# An antibody Fv against a Flavobacteriaceae acetyltransferase

The starting design was an antibody Fv lying across a mostly helical face of an acetyltransferase from Flavobacteriaceae. All structures and binding effects described here were computed, and none has been tested experimentally.

Target sequence: MNLNKRQQYLDLGNQLPNKHLHLDFDNHCYWRIALDNTLFARWKDVVPAPAYRNITEDQLDYVIHLLKSYLKDEQLLMEHNRISLAYREKKSL

Starting design: VH: QVQLVQSGAEVKKPGASVKVSCKASGYTFTDYSMHWVRQAPGQGLEWVGWIKRNRGEPFYAQKFRGRVTMTRDTSISTAYMELSRLRSDDTAVYYCARKLKSNYPFVLAYWGRGTLVTVSS VL: QAVLTQPPSVSGAPGQRVTISCTGSSSINFRAYSVHWYQQLPGTAPKLLIYGDSTRPSGVPDRFSGSKSGTSASLAITGLQAEDEADYYCQSYDSSSTAVVFGGGTQLTVL

Folding the sequences together gives this model.
């Protein structure tokens, strides 16, 4: 486990609620959205908690990439939220 | 059980101000933002704005900026909406509404009964 | 030029199926933001009927359903009953204006 990447992951998830105050999302919402869109499923069905210890380094890099993208791209964030919720509610994508 | 209890009807003259209250119970008040929606007689629903959960920062629909002020008093779990420089087309029922507990934003699941504000000469 | 456009009225006989459309303008991103539906009985506050395009909250009968495709969302009511006579509003979020938006409403008459 790269401790620097773990810290980036945690910092990004904690920063994002302040960038999107109108959405009323907490930090766990942002981690959920990024993880589900990296694993193409509800992430808890694929890996045990905590996710950052139980995904590959390449998957963690992509999660961090998505979290950084959500800082600047609300449209992407909201499209990815819809996809995440579809996995969890078993709806068509 | 979530309840939103609003203040009573108001009759105002043009140019006056009105302050509507919305007392919340049945949940942790600071965990949820509060929205305000109005409905003129025989008309549709119109979003006025919301007061955000974490610091009570308001956000107003463009139409109302400069005339509306949204505040809250967390010690009594009460949100307020004040509309100034009233005109006759501000006559409406004013609702407070709280978000559904879900990962879908902007779902207004819990509504007050509304406060009729009548603006007439 | 409404952001969400609904027909002003629809009607149906008891037992029939009716649909109410909700069409988003170019400023609406239905890929990003879901459509929610509210029922408003005369003299009452709106009641959440459908959220997340198609999800029914607890207590809403399964004869109410929602769908969304492209720039259009639809509320369907099957087995129409007299108590369904109400106004129906769709709602979404317009990120270009950072505003919650409602459709103009549809008056449903049960004949």
């Amino acid at each position: 486990m790269n401790l620097n990447k773990r810290q980036q992951y945690l910092d990004l998830g904690n920063q994002l609620p302040n960038k999107h105050l109108h959405l009323d999302f907490d930090n766990h919402c942002y981690w959920r959205i990024a993880l589900d869109n990296t694993l193409f499923a509800r992430w808890k069905d694929v890996v045990p908690a905590p996710a950052y210890r139980n995904i590959t380094e390449d998957q963690l890099d992509y999660v961090i990439h998505l979290l950084k993208s959500y800082l600047k791209d609300e449209q992407l964030l909201m499209e990815h939220n819809r996809i995440s919720l579809a996995y969890r509610e078993k709806k068509s994508l | 059980q979530v309840q939103l209890v609003q203040s009573g009807a108001e009759v105002k003259k043009p140019g006056a101000s009105v302050k509507v209250s919305c007392k919340a119970s049945g949940y942790t008040f600071t965990d949820y933002s509060m929205h305000w929606v109005r409905q003129a007689p025989g008309q549709g629903l119109e979003w006025v704005g919301w007061i955000k959960r974490n610091r009570g920062e308001p956000f107003y629909a463009q139409k109302f900026r400069g005339r509306v002020t949204m505040t809250r008093d967390t010690s009594i779990s009460t949100a307020y909406m004040e509309l100034s420089r009233l005109r006759s087309d501000d006559t409406a029922v004013y609702y407070c509404a709280r978000k559904l507990k879900s990962n879908y934003p902007f779902v207004l699941a819990y509504w007050g009964r509304g406060t009729l504000v009548t603006v007439s000469s | 030029q409404a952001v969400l456009t609904q027909p002003p009225s629809v009607s149906g006989a008891p037992g029939q199926r009716v649909t109410i459309s909700c069409t988003g303008s170019s400023s609406i991103n239905f890929r990003a933001y879901s459509v929610h539906w509210y029922q408003q009985l005369p003299g009452t506050a709106p009641k959440l009927l459908i959220y997340g395009d198609s999800t029914r909250p607890s207590g809403v009968p399964d004869r109410f359903s929602g769908s969304k495709s492209g720039t259009s969302a639809s509320l369907a009511i099957t087995g129409l009953q007299a108590e369904d006579e109400a106004d129906y509003y769709c709602q979404s979020y317009d990120s270009s204006s950072t505003a919650v938006v409602f459709g103009g409403g549809t008056q449903l008459t049960v004949l």

Numbering runs sequentially along each chain. Binder residues are marked VH or VL, and unmarked residues belong to the target.

VH Ser33, Trp50, Arg53 and Lys99 gathered around Asp24, in a target loop. CDR-H3 spanned the site, with VH Phe106 against His22 and Leu23, VH Asn103 against Arg32 and Leu85, and VH Tyr104 reaching Glu89. CDR-L1 followed the helix from Glu74 to Arg82.

## 1. VH Tyr104Phe + VL Gly52Asn

Relative to the start, predicted binding deteriorated with this pair. VH Tyr104 had rested on Leu85 and hydrogen-bonded to Glu89, while VL Gly52 grazed Lys91. Phenylalanine lacks the hydroxyl for that bond, but the variant had no reliable pose to show which swap mattered. The start remained the working design.

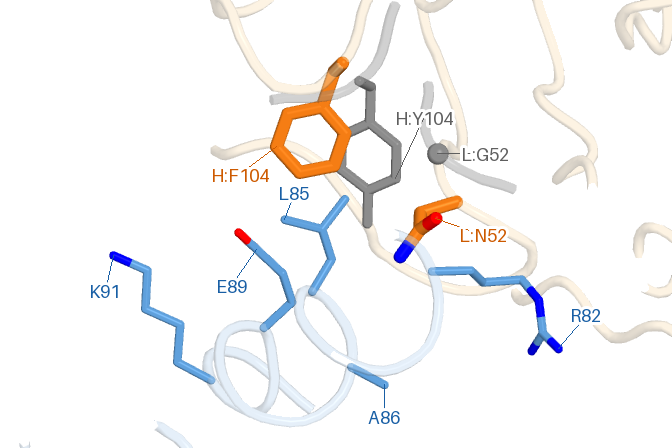
VH Tyr104Phe + VL Gly52Asn near Leu85, Glu89 and Lys91, with old side chains gray, new ones orange and target residues blue. Only one of the repeated predictions is pictured each time, with dashes for its possible hydrogen bonds; the text counts only contacts that most of the models share.

## 2. VH Asn54Trp + VH Tyr104Met

Versus the working design, this one was predicted to bind worse. VH Asn54 had only brushed Asn18 and Leu21. Tryptophan added bulk there, while methionine removed the ring and hydroxyl facing Leu85 and Glu89. Either could have hurt, and the modeled placement was too uncertain to say.

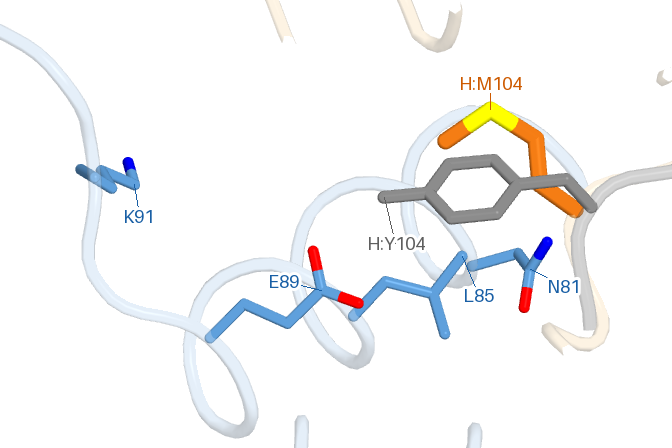
VH Tyr104Met beside Asn81, Leu85 and Glu89.

## 3. VH Asn54Ser + VL Gly52Glu

The computed effect of these swaps on binding was roughly neutral. VH Ser54 made no lasting contact, and VL Glu52 merely skimmed Arg82 and Leu85, forming no salt bridge. Both positions seemed peripheral, and neither swap was kept.

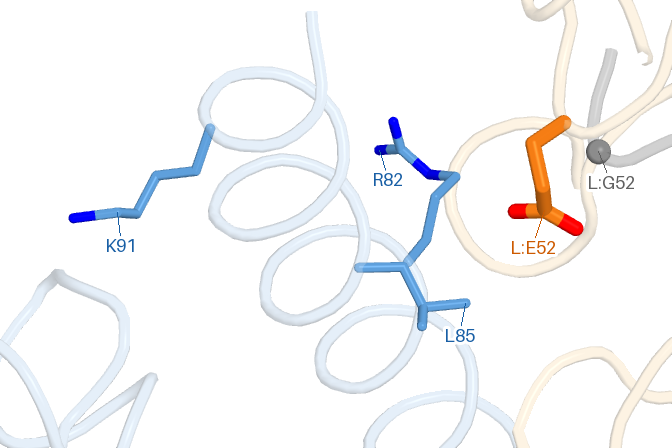
VL Gly52Glu near Arg82, Leu85 and Lys91.

## 4. VL Arg31Gly + VL Ala32Asn

This variant's predicted affinity sank below the working design's. VL Arg31 had formed a salt bridge with Glu79, and VL Ala32 had sat against Met78. Losing the charge or crowding methionine with a polar group might be costly, but no dependable pose emerged to check either idea.

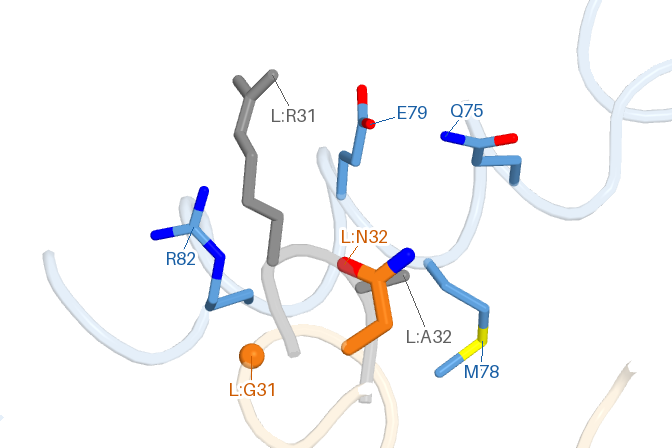
VL Arg31Gly + VL Ala32Asn beside Met78, Glu79 and Arg82.

## 5. VL Asn29Thr + VL Tyr33Asn

With these swaps, modeled binding weakened. VL Asn29 had hydrogen-bonded to Gln75, while VL Tyr33 bonded to Glu74 and covered Met78. The shorter replacements may have fallen short of the helix, although their contacts could not be established.

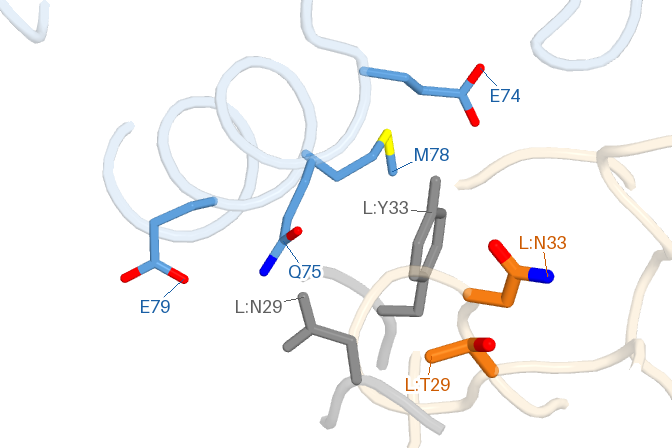
VL Asn29Thr + VL Tyr33Asn near Glu74, Gln75 and Met78.

## 6. VH Arg53Leu + VH Asn103His

This pair was expected to bind less well than the working design. Leucine could not replace the salt bridge from VH Arg53 to Asp24, and histidine put a ring where VH Asn103 had fitted against Arg32 and Leu85. Without a trustworthy pose, both remained suspects.

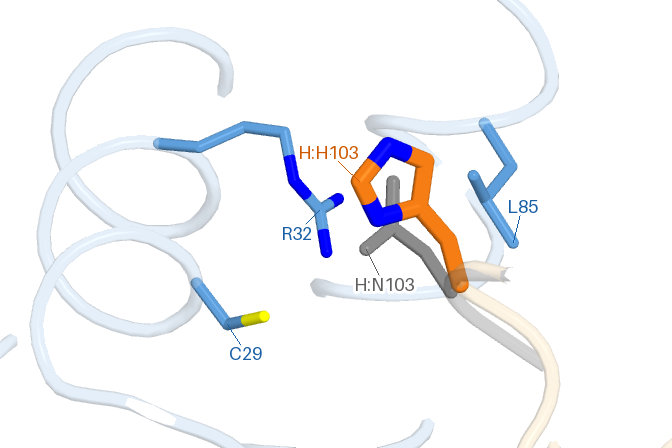
VH Asn103His among Cys29, Arg32 and Leu85.

## 7. VH Tyr32Ile + VL Tyr93Thr

The predicted effect of replacing these tyrosines was unfavorable. VH Tyr32 had scarcely reached Asp24, whereas VL Tyr93 lay against His22. Lost aromatic packing was a plausible cause, but the complex could not be modeled with confidence.

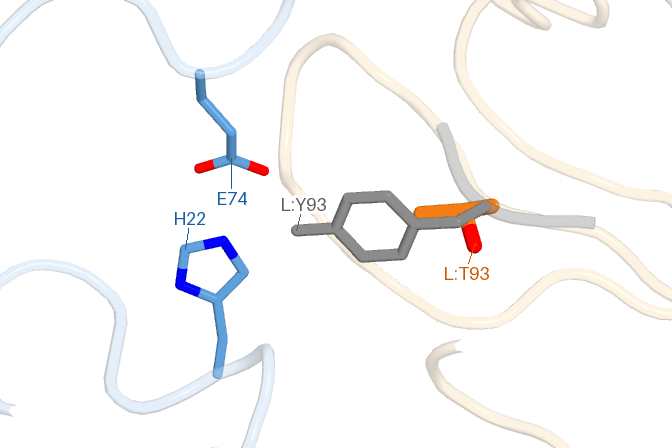
VL Tyr93Thr near His22 and Glu74.

## 8. VH Phe106His

Predicted affinity rose far above the working design's with this single swap. The phenylalanine had packed against His22 and Leu23; histidine instead hydrogen-bonded to the His22 backbone. It kept a flat ring while apparently satisfying a main-chain polar group that phenylalanine could not. Nearby, VH Lys99 gained a bond to the Asp24 backbone. This became the working design.

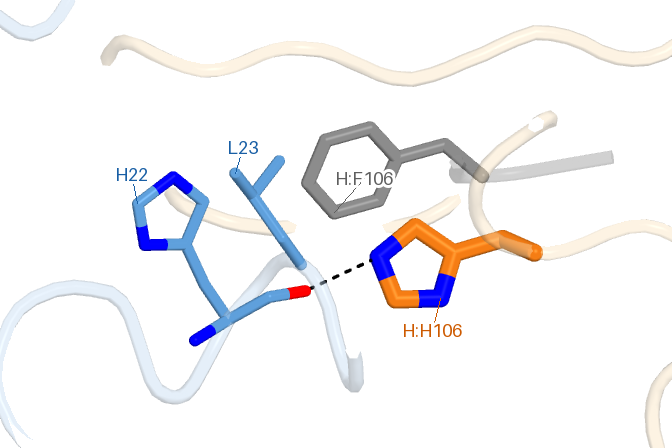
VH Phe106His beside His22 and Leu23.

## 9. VH Ser102Gly

Modeled binding stayed essentially unchanged with glycine. The serine had grazed Phe25, and glycine added only glancing contacts with Cys29 and Arg32. Neighboring VH Asn103 traded Leu85 for Phe25 and Ile33, apparently an even exchange. The working design stood.

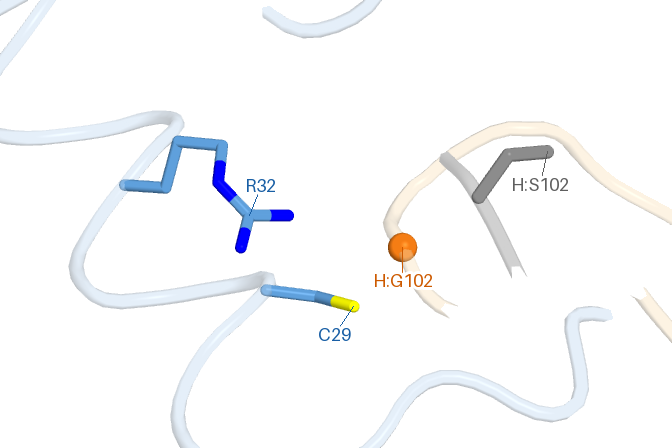
VH Ser102Gly near Cys29 and Arg32.

## 10. VL Arg31Trp + VL Tyr33Phe

Versus the working design, this pair was predicted to bind about equally well. VL Arg31 had paired with Glu79 but also sat near the positive Arg82. Tryptophan lay against both, perhaps offsetting the lost salt bridge through packing and reduced repulsion. VL Phe33 preserved the tyrosine's contacts with Leu23 and Met78. Neither swap was carried forward.

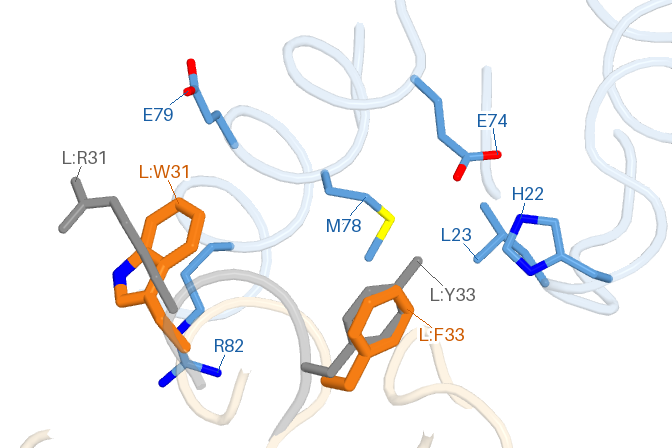
VL Arg31Trp + VL Tyr33Phe with Leu23, Met78, Glu79 and Arg82.

## 11. VH Ser102Gly + VL Thr98Tyr

The computed effect of this combination on binding was favorable. VL Thr98 had made no stable contact, whereas tyrosine reached His22, a good partner for an aromatic ring. VH Gly102 made the same light contacts as in design 9. Since glycine alone had been neutral, the tyrosine probably supplied the gain, at least in its company. Both swaps entered the working design.

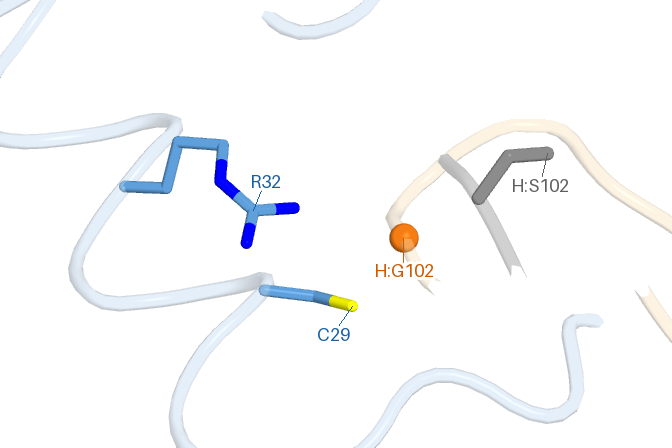
VH Ser102Gly beside Cys29 and Arg32.

## 12. VH Pro105Leu + VL Arg31Gly

This variant's expected affinity fell below the working design's. Leucine kept the proline's contact with Phe25 and added Leu23, but glycine gave up the Glu79 salt bridge and hardly reached Arg82. VL Ala32, Tyr33 and Tyr93 also lost packing. Removing a proline and introducing a glycine can each loosen a loop, so either may have contributed.

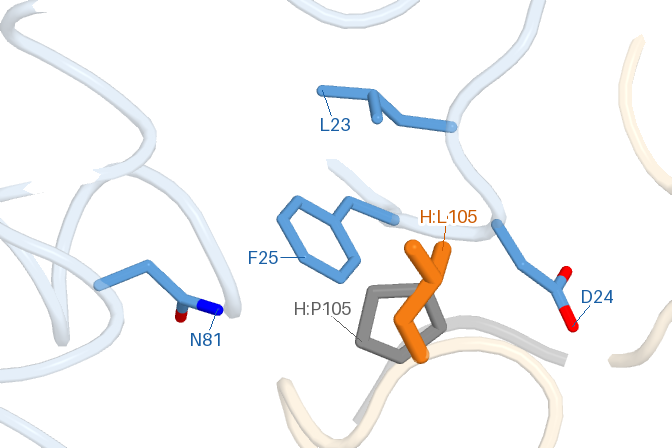
VH Pro105Leu near Leu23, Phe25 and Asn81.

## 13. VH Gly102His + VH Tyr104Ser

Predicted binding deteriorated sharply with these swaps. Histidine, like the glycine before it, touched the target only lightly. Serine lost the tyrosine's hydrogen bond to Glu89 and its packing along Leu85 and Glu89. Between them, VH Asn103 lost its bond to Arg32, suggesting a disturbance across this stretch of CDR-H3 that new salt bridges elsewhere did not offset.

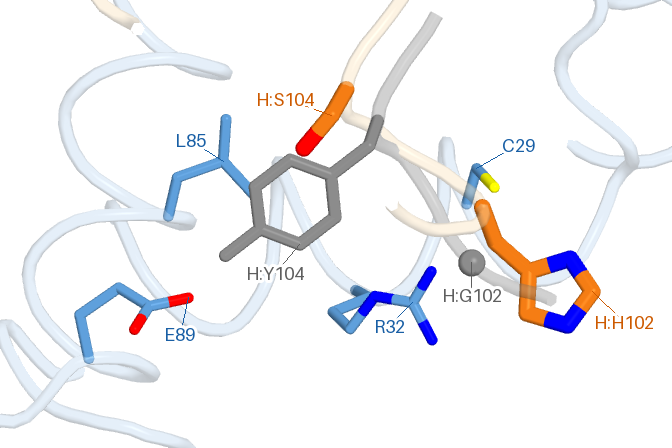
VH Gly102His + VH Tyr104Ser with Cys29, Arg32, Leu85 and Glu89.

## 14. VH Asn103Asp + VH His106Phe

This design was predicted to bind far worse than the working one. Aspartate formed a salt bridge with Arg32 but surrendered the asparagine's side-chain bond to Asn81 and its packing against Phe25, Cys29 and Ile33. Phenylalanine touched Leu23 but lost the bond to the His22 backbone. Given design 8, that reversal probably contributed, leaving the aspartate's share unknown.

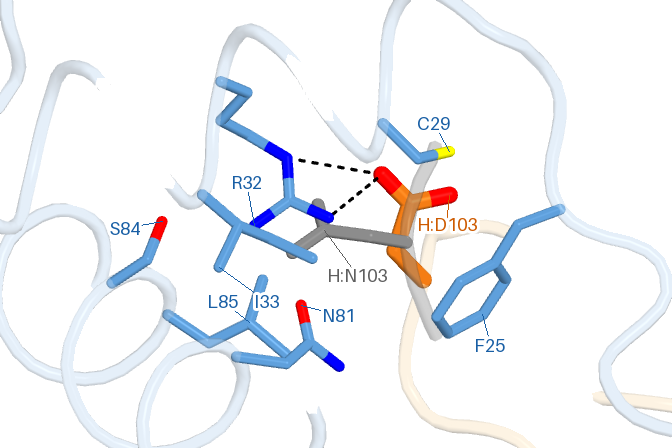
VH Asn103Asp among Phe25, Cys29, Arg32, Ile33 and Asn81.

## 15. VL Ser34Phe + VL Thr55Asn

The modeled effect of this pair on binding was favorable. VL Ser34 had lacked a steady partner, while phenylalanine settled against Arg82 and Leu85, whose aliphatic portions suit a nonpolar ring. VL Thr55 had hydrogen-bonded to Glu89, and asparagine bonded to Lys91 instead. Neither swap was tried alone, and both joined the working design.

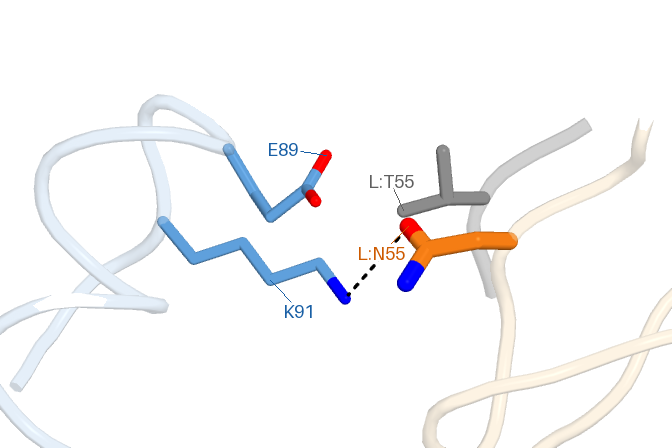
VL Thr55Asn near Glu89 and Lys91.

## 16. VH Tyr104Ser

With this swap alone, predicted affinity dropped below the working design's. Serine only brushed Leu85 and Glu89, where tyrosine had packed against both and bonded to the glutamate. A hydroxyl apparently needed the ring's reach and surface to be useful here. The tyrosine stayed.

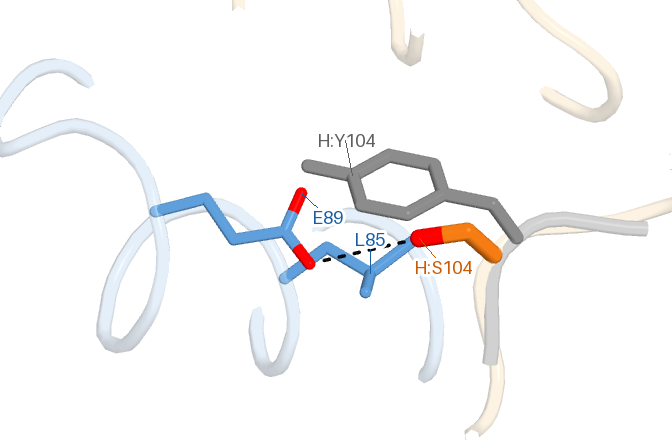
VH Tyr104Ser beside Leu85 and Glu89.

## 17. VH Arg53Trp + VL Arg31Tyr

Relative to the working design, computed binding deteriorated greatly. Tryptophan kept the bond to the Phe25 backbone and lay against Pro17, Phe25 and Asp26, but lost the Asp24 salt bridge. Tyrosine retained contact with Arg82 but lost the Glu79 bridge. Design 10 had tolerated an aromatic at VL 31, which tentatively pointed to VH 53 as the more sensitive position.

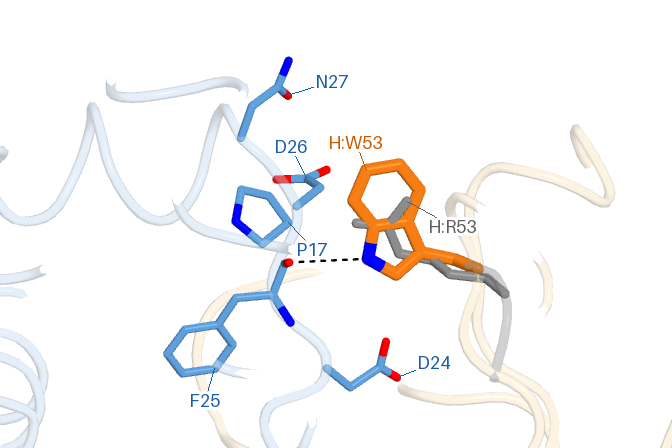
VH Arg53Trp near Pro17, Asp24, Phe25 and Asp26.

## The final design and what the target wants

Design 15 ranked best overall, with a confidently modeled interface and predicted binding far better than the start's. It carried VH Ser102Gly + VH Phe106His + VL Ser34Phe + VL Thr55Asn + VL Thr98Tyr.

Final design: VH: QVQLVQSGAEVKKPGASVKVSCKASGYTFTDYSMHWVRQAPGQGLEWVGWIKRNRGEPFYAQKFRGRVTMTRDTSISTAYMELSRLRSDDTAVYYCARKLKGNYPHVLAYWGRGTLVTVSS VL: QAVLTQPPSVSGAPGQRVTISCTGSSSINFRAYFVHWYQQLPGTAPKLLIYGDSNRPSGVPDRFSGSKSGTSASLAITGLQAEDEADYYCQSYDSSSYAVVFGGGTQLTVL

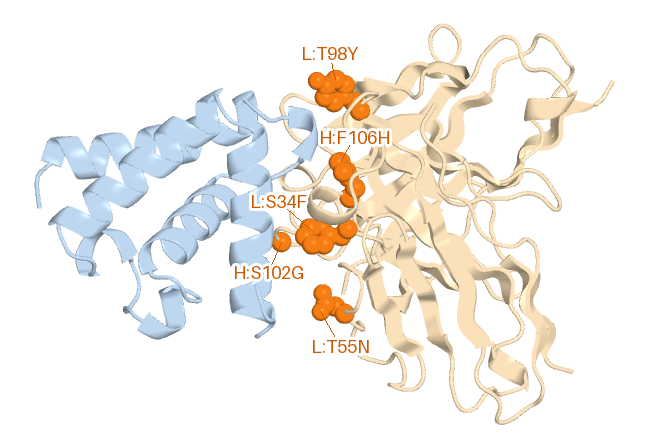
The final complex, with the target pale blue, the binder pale orange and side chains that differ from the start as orange spheres.

The predictions favored specific polar partners for the target's His22 to Asp26 stretch. The clearest was histidine at VH 106, bonding to the backbone, with less direct support for arginine at VH 53 opposite Asp24. Along the helices, they favored tyrosine at VH 104 for Leu85 and Glu89 and, judging from paired swaps, asparagine at VH 103 between Arg32 and Asn81.

On VL, the better-ranked designs placed aromatic rings where small residues had made no steady contact: VL Tyr98 on His22, and VL Phe34 on Arg82 and Leu85. The latter came with VL Asn55, bonding to Lys91. VL 31 accommodated arginine or tryptophan, and VL 33 tyrosine or phenylalanine over Met78.

The predictions argued most directly against phenylalanine at VH 106 and serine at VH 104. Paired swaps also cautioned against glycine at VL 31, removing the rings at VL 33 or VL 93, and trading the charge at VH 53 for hydrophobic bulk.